Side-chain swaps in a nanobody against an actinomycete integrase

The nanobody covers a patch of helices and loops on an integrase from Actinomycetes, where hydrophobic side chains and exposed backbone lie among charged residues. All structures and binding outcomes here come from computation, and none has been measured.

Target sequence, possibly a single domain: MAACKAVRGMTREELLALPVAVDLDTANKALTIGRSTGYALAKRGEYPVTVLKLGNAYRVVTEELHRLLGVTVGGGAGGTGLAA

Starting nanobody, 126 residues: QVQLVESGGGLVQAGGSLRLSCAVSGRTLDIVAVGWFRQAPGKEREFVATIWWRVGFALYADSVKGRFTISRDTAKNMVFLQMNSLKIEDTALYYCAVRELEDREYLDSVEGYSYWGQGTQVTVSS

The predicted pose of the binder on its target:
């Protein structure tokens, strides 16, 4: 059922479309955690996935978000997971 | 599709400890997080703690941070809440809840979880 008033995290399709690495705001949205909470976790080294700090910028590898959220759990495809 | 059964509640004196358990069964491959919420009489259900199923990282409400510890055993499909230094205001019905990928509300909100247990009562006496 669509929820017109719901705060939207990301759909499976949106998660799969992310670039290889994303900023912290994008990662927080994917994980549905608040911005201030996400920044605090990253600063304390308690973010649920690996956070790379490059100068004053935080970067998160999209593959780790996919693994945590189970975006490809169950193989997604009908079969043994054979690569193309 | 997911079933949850809480246990371990009871009566304890202030300053004491209890350990709650949540057994998760059914379709468990889609679990993103398992959380604990509580509801005191006359109050709304509130977030206590949650743990990311696949990575074991935890998030806590400020009111319990440093006193409560959430953990999970993925081999046994169990989640635990160790509650130390209990206060009278911790008295509540405690629920475990499951979050899946399709749950897109905030991780620390009731609306962020689709499957719920029946609850286990924790009563802290002076």

Numbering runs sequentially along each chain, without an antibody numbering scheme. At the start, the binder's CDR1 touches target L69, CDR2 lies across L31, E46 to P48 and L68, and CDR3 reaches V7 to R12, T32, I33 and V71. Each mutant carries one binder swap and is compared with the best design so far, from which it is made.

1. What does L59→F in CDR2 do? It is predicted to impair binding, so L59 stays. Leucine only grazes target T37 and L41, whereas phenylalanine rests against both, but binder R54 stops packing against target L68. The larger ring may gain its contacts by unsettling the rest of the loop.

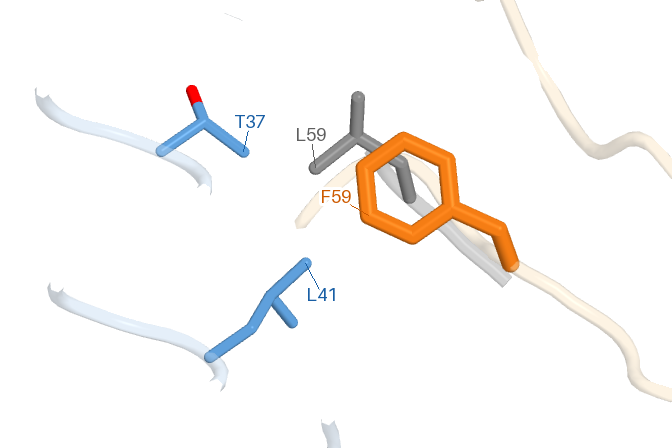
L59→F beside target T37 and L41, with the old side chain gray, the new one orange and target residues blue. The close-ups each come from a single predicted structure, whose polar contacts are dashed; only those that persist from model to model count as bonds in the text.

2. How does D30→N in CDR1 fare? Predicted binding improves, and N30 is carried forward. Neither side chain holds a steady target contact in this comparison, and binder W52 loses touch with target L31. Removing a negative charge may help, but the contacts do not explain the gain.

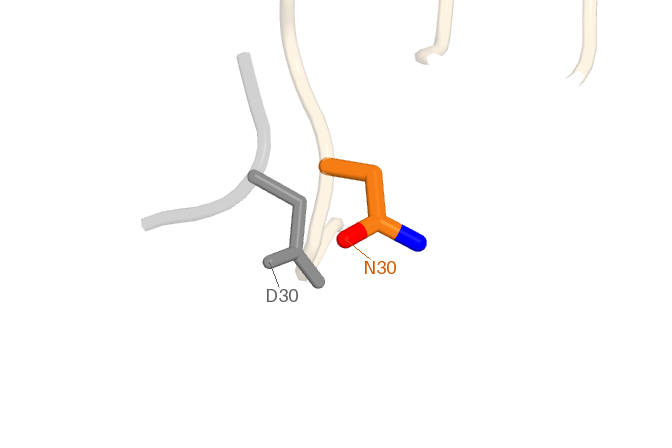
D30→N, with no target residue near enough to be drawn.

3. What follows from V32→I in CDR1? The swap is predicted to impair binding, and V32 remains. Both residues sit against target L69. The extra carbon brings no new partner and might crowd a spot that valine already fills.

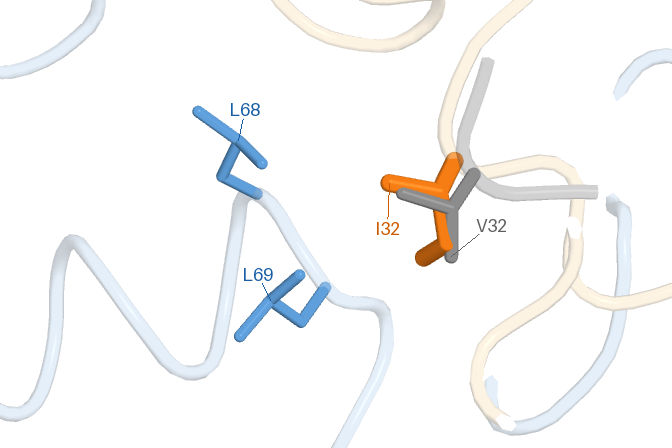
V32→I near target L68 and L69.

4. What is the effect of Y106→R in CDR3? It is predicted to improve binding, making this mutant the best design so far. Tyrosine lies against target V7, I33 and G34, while arginine keeps only V7. However, neighboring binder E105 gains a salt bridge with target R8, so the benefit may come indirectly from a resettled loop.

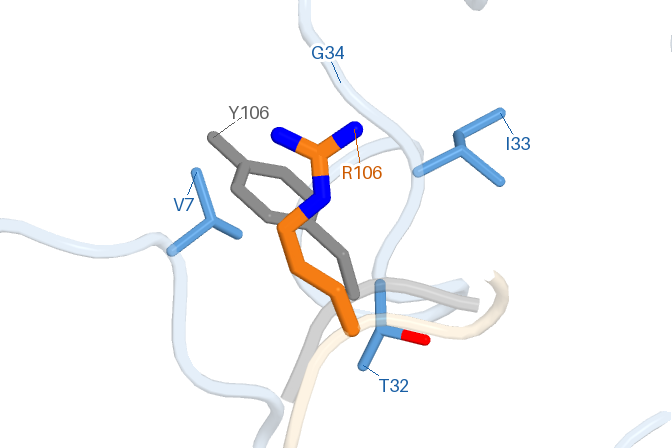
Y106→R with target V7, T32, I33 and G34.

5. How does L101→I in CDR3 compare? Modelled binding is impaired, so leucine is retained. L101 touches target R12 and V71, but isoleucine reaches only R12. The two are similarly hydrophobic, which suggests that shape matters: branching nearer the backbone may keep isoleucine away from V71.

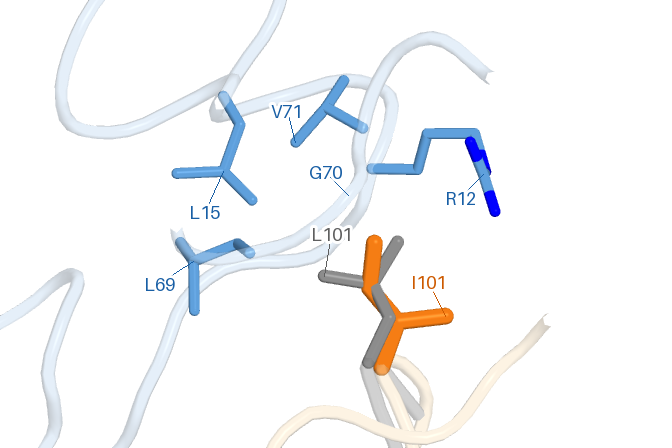
L101→I among target R12, L15, L69, G70 and V71.

6. What happens with R99→K in CDR3? The prediction is improved binding, and K99 joins N30 and R106 in the best design so far. Both arginine and lysine hydrogen-bond to target T32 and lie against it. Lysine's smaller charged tip may fit more easily, though the unchanged contacts cannot establish why it does better.

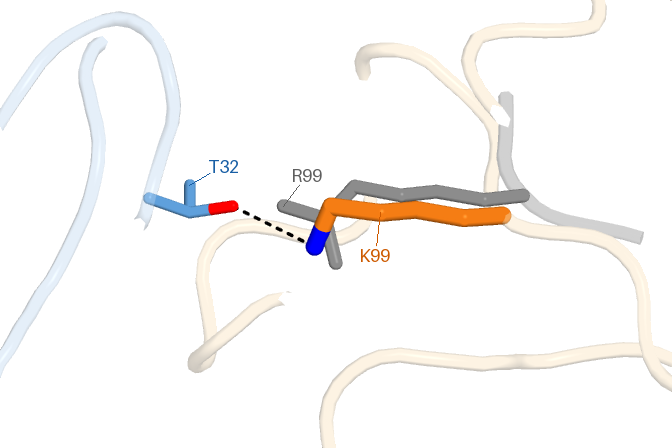
R99→K next to target T32.

7. And K99→N at the same position? This is predicted to impair binding, so K99 stays. Asparagine has no steady hold on the target. Binder E105 gains a backbone hydrogen bond to target T32, but binder L107 loses one, along with its packing on I33, and binder L101 leaves R12. Position 99 probably needs the reach, and perhaps the charge, that lysine and arginine share.

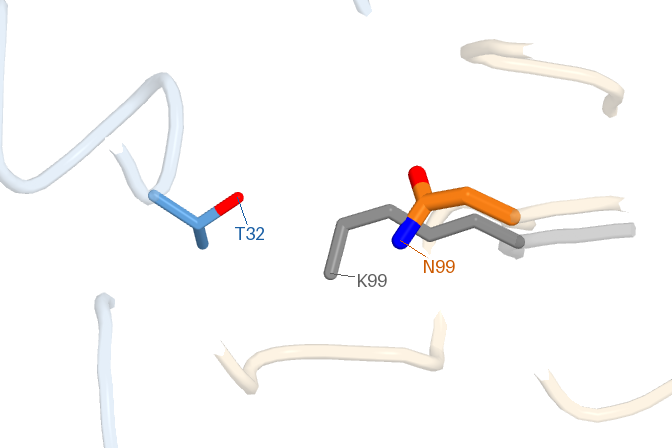
K99→N next to target T32.

8. What does R54→M in CDR2 do? Predicted binding is impaired, and the swap is dropped. Arginine hydrogen-bonds to the backbone of target L68 and lies along L68 and G70. Methionine keeps only the packing against L68. Its side chain cannot donate a hydrogen bond, a likely reason for the decline.

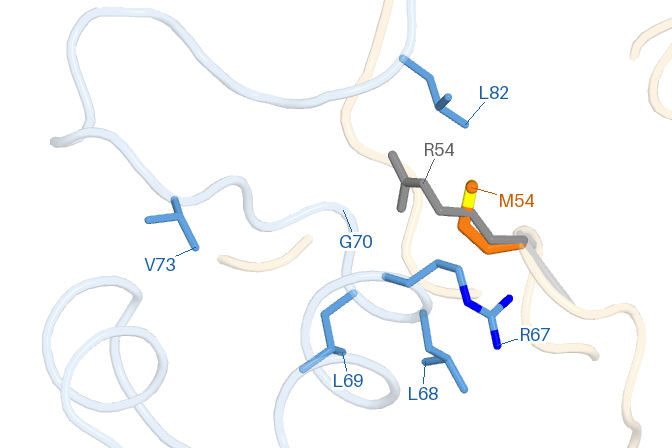
R54→M near target R67 to G70, V73 and L82.

9. How does D103→N in CDR3 turn out? Predicted binding is about the same, and D103 is kept. Aspartate merely brushes target T32, and asparagine makes no steady contact. Binder K99 loses its hydrogen bond to T32 and binder L101 its contact with R12, without an evident cost. The charge at this peripheral position seems to matter little.

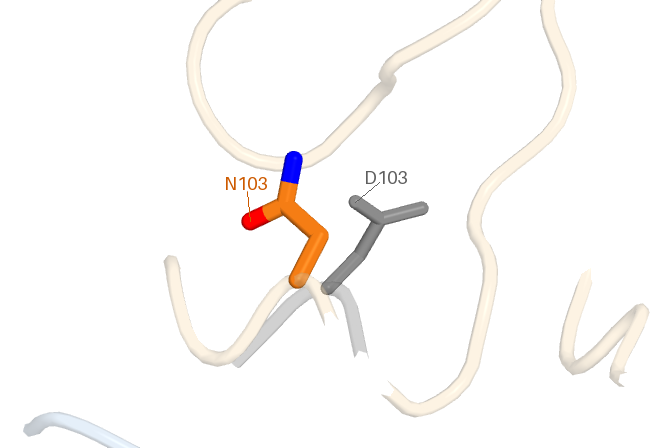
D103→N, with no target residue within drawing range.

10. What comes of R54→H in CDR2? Histidine is predicted to impair binding, leaving R54 in place. It still lies against target L68 and G70 but misses the hydrogen bond to the L68 backbone. Binder R106 gains contact with target G34, while binder N30 loses a hydrogen bond that it makes to the G70 backbone in the best design so far. Taken with methionine, this suggests that packing cannot replace arginine's long-reaching donor.

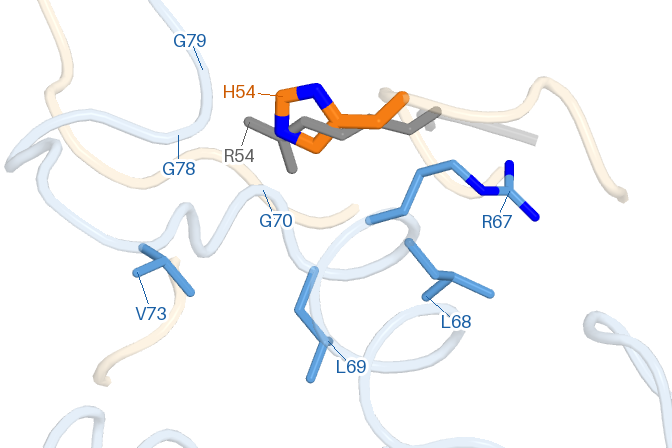
R54→H near target R67 to G70, V73, G78 and G79.

11. What about L101→D in CDR3? It is predicted to impair binding severely, and L101 stays. Leucine nestles against target R12, L69 and V71, whereas the aspartate mutant cannot be placed on the target with confidence. Although R12 might seem to invite an acid, burying a charge beside L69 and V71 is probably costly.

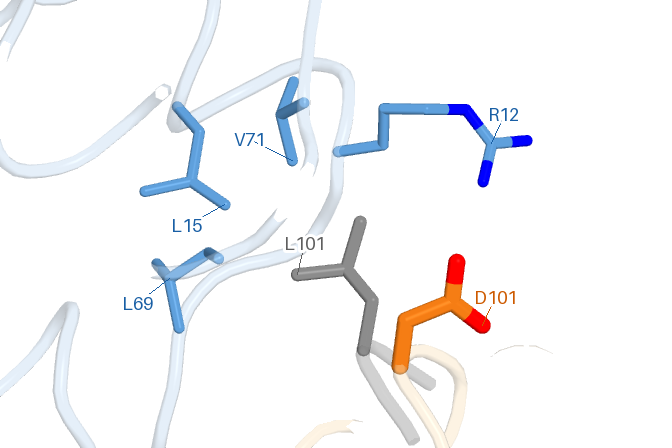
L101→D among target R12, L15, L69 and V71.

12. How does F57→Y in CDR2 fare? Modelled binding is essentially unchanged, so F57 is retained. Either ring lies across target E46, Y47 and P48. The added hydroxyl finds no new partner, suggesting that the ring does the work.

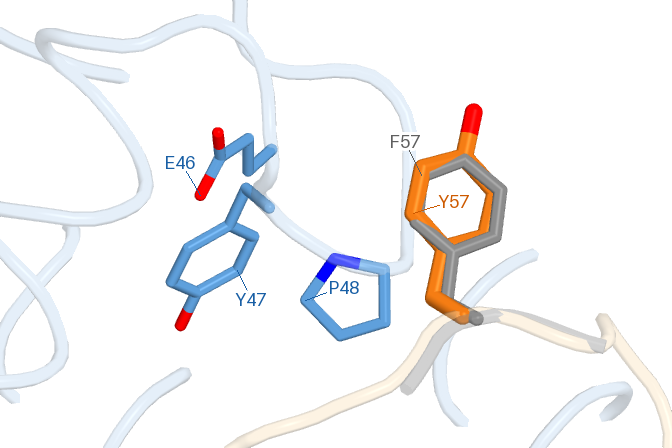
F57→Y beside target E46, Y47 and P48.

13. What is the result of L59→T in CDR2? Binding is predicted to be impaired, and leucine stays. L59 now rests on target T37, a contact that threonine loses. Binder W52 gains packing on L31, K65 a salt bridge with E46, and E105 a backbone hydrogen bond to T32. Yet binder N30 loses its bond to G70, and R54 both its bond and its packing at L68. Since phenylalanine also disturbs R54, leucine's intermediate size may help seat CDR2.

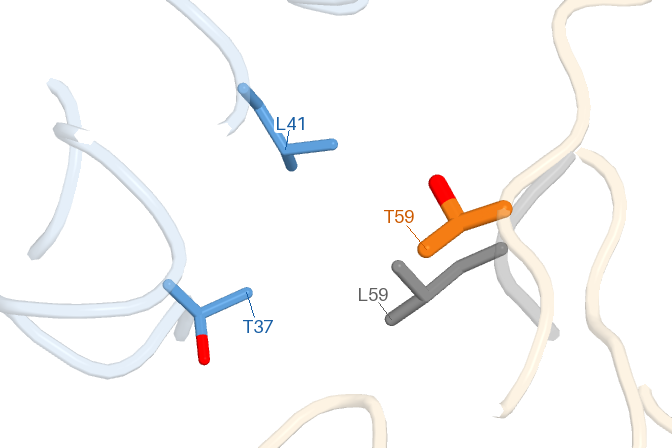
L59→T beside target T37 and L41.

14. What does L107→F in CDR3 bring? The mutant shows impaired binding in the prediction and is set aside. Phenylalanine keeps leucine's backbone-to-backbone hydrogen bond with target T32 and its packing on I33, but loses a further backbone hydrogen bond to T32. In CDR2, binder W52 leaves target P48, and F57 trades E46 and Y47 for L41. The bulkier ring may shift how the whole nanobody sits.

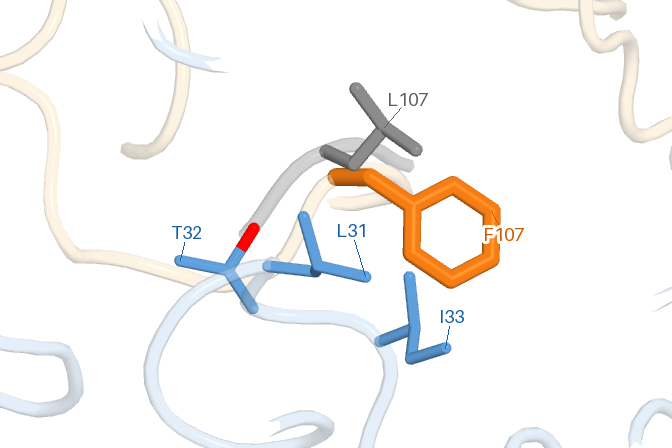
L107→F near target L31, T32 and I33.

15. How does R104→M in CDR3 compare? No clear change in binding is predicted, so R104 remains. Both residues lie along target G9, M10 and T11 and hydrogen-bond to G9 backbone to backbone. Methionine removes a positive charge near target R8, with no apparent benefit. The backbone and a long side chain seem to count for more here than charge.

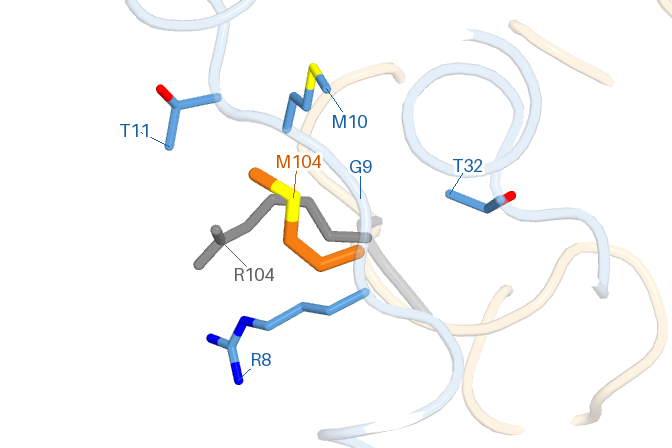
R104→M with target R8 to T11 and T32.

16. What happens with F57→E in CDR2? Predicted binding is greatly impaired, and F57 stays. Phenylalanine covers target E46, Y47 and P48, but the glutamate mutant yields no reliable bound arrangement. Losing the ring that tyrosine preserves, and bringing an acid toward E46, could both contribute.

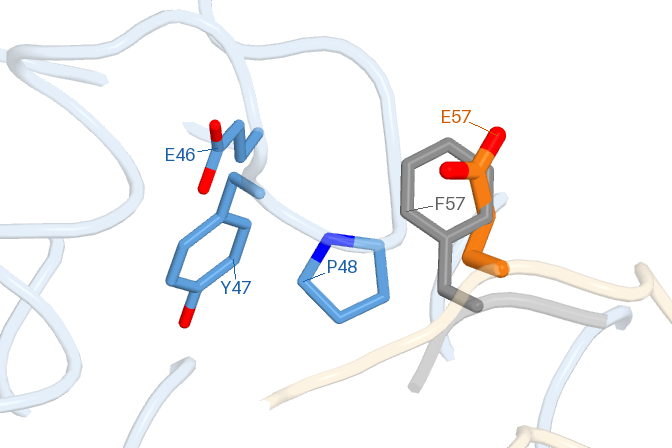
F57→E beside target E46, Y47 and P48.

The best design overall carries D30→N, Y106→R and R99→K. It is predicted to bind far better than the starting nanobody, and its interface is modelled with confidence.

Final sequence: QVQLVESGGGLVQAGGSLRLSCAVSGRTLNIVAVGWFRQAPGKEREFVATIWWRVGFALYADSVKGRFTISRDTAKNMVFLQMNSLKIEDTALYYCAVKELEDRERLDSVEGYSYWGQGTQVTVSS

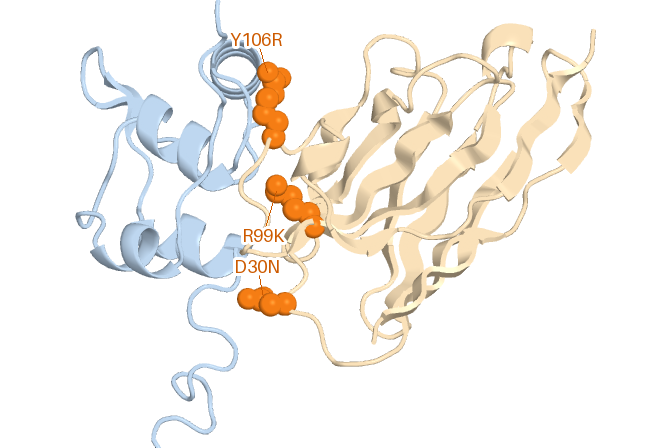
The whole final complex, with the target pale blue, the binder pale orange and the side chains that differ from the start as orange spheres.

For this target, the predictions favor well-fitted hydrophobic side chains: leucine at binder 101 against target R12, L69 and V71, valine at 32 against L69, leucine at 107 against I33, and leucine at 59 beside T37. Position 57 suits an aromatic ring, phenylalanine or tyrosine, over target E46 to P48. Binder W52 and V55 add packing around L68, though neither is varied here.

Among polar contacts, the predictions favor arginine at binder 54 reaching the target L68 backbone, lysine at 99 meeting T32, and asparagine at 30, which bonds to the G70 backbone in the final model. The binder backbone at 104 and 107 pairs with target G9 and T32. Arginine is preferred to tyrosine at 106, possibly through the neighboring salt bridge from binder E105 to target R8, while 103 and 104 tolerate the neutral swaps tried.

Above all, the predictions argue against acids at binder 57 and 101. They also disfavor isoleucine at 32 or 101, phenylalanine at 59 or 107, threonine at 59, asparagine at 99, and methionine or histidine at 54.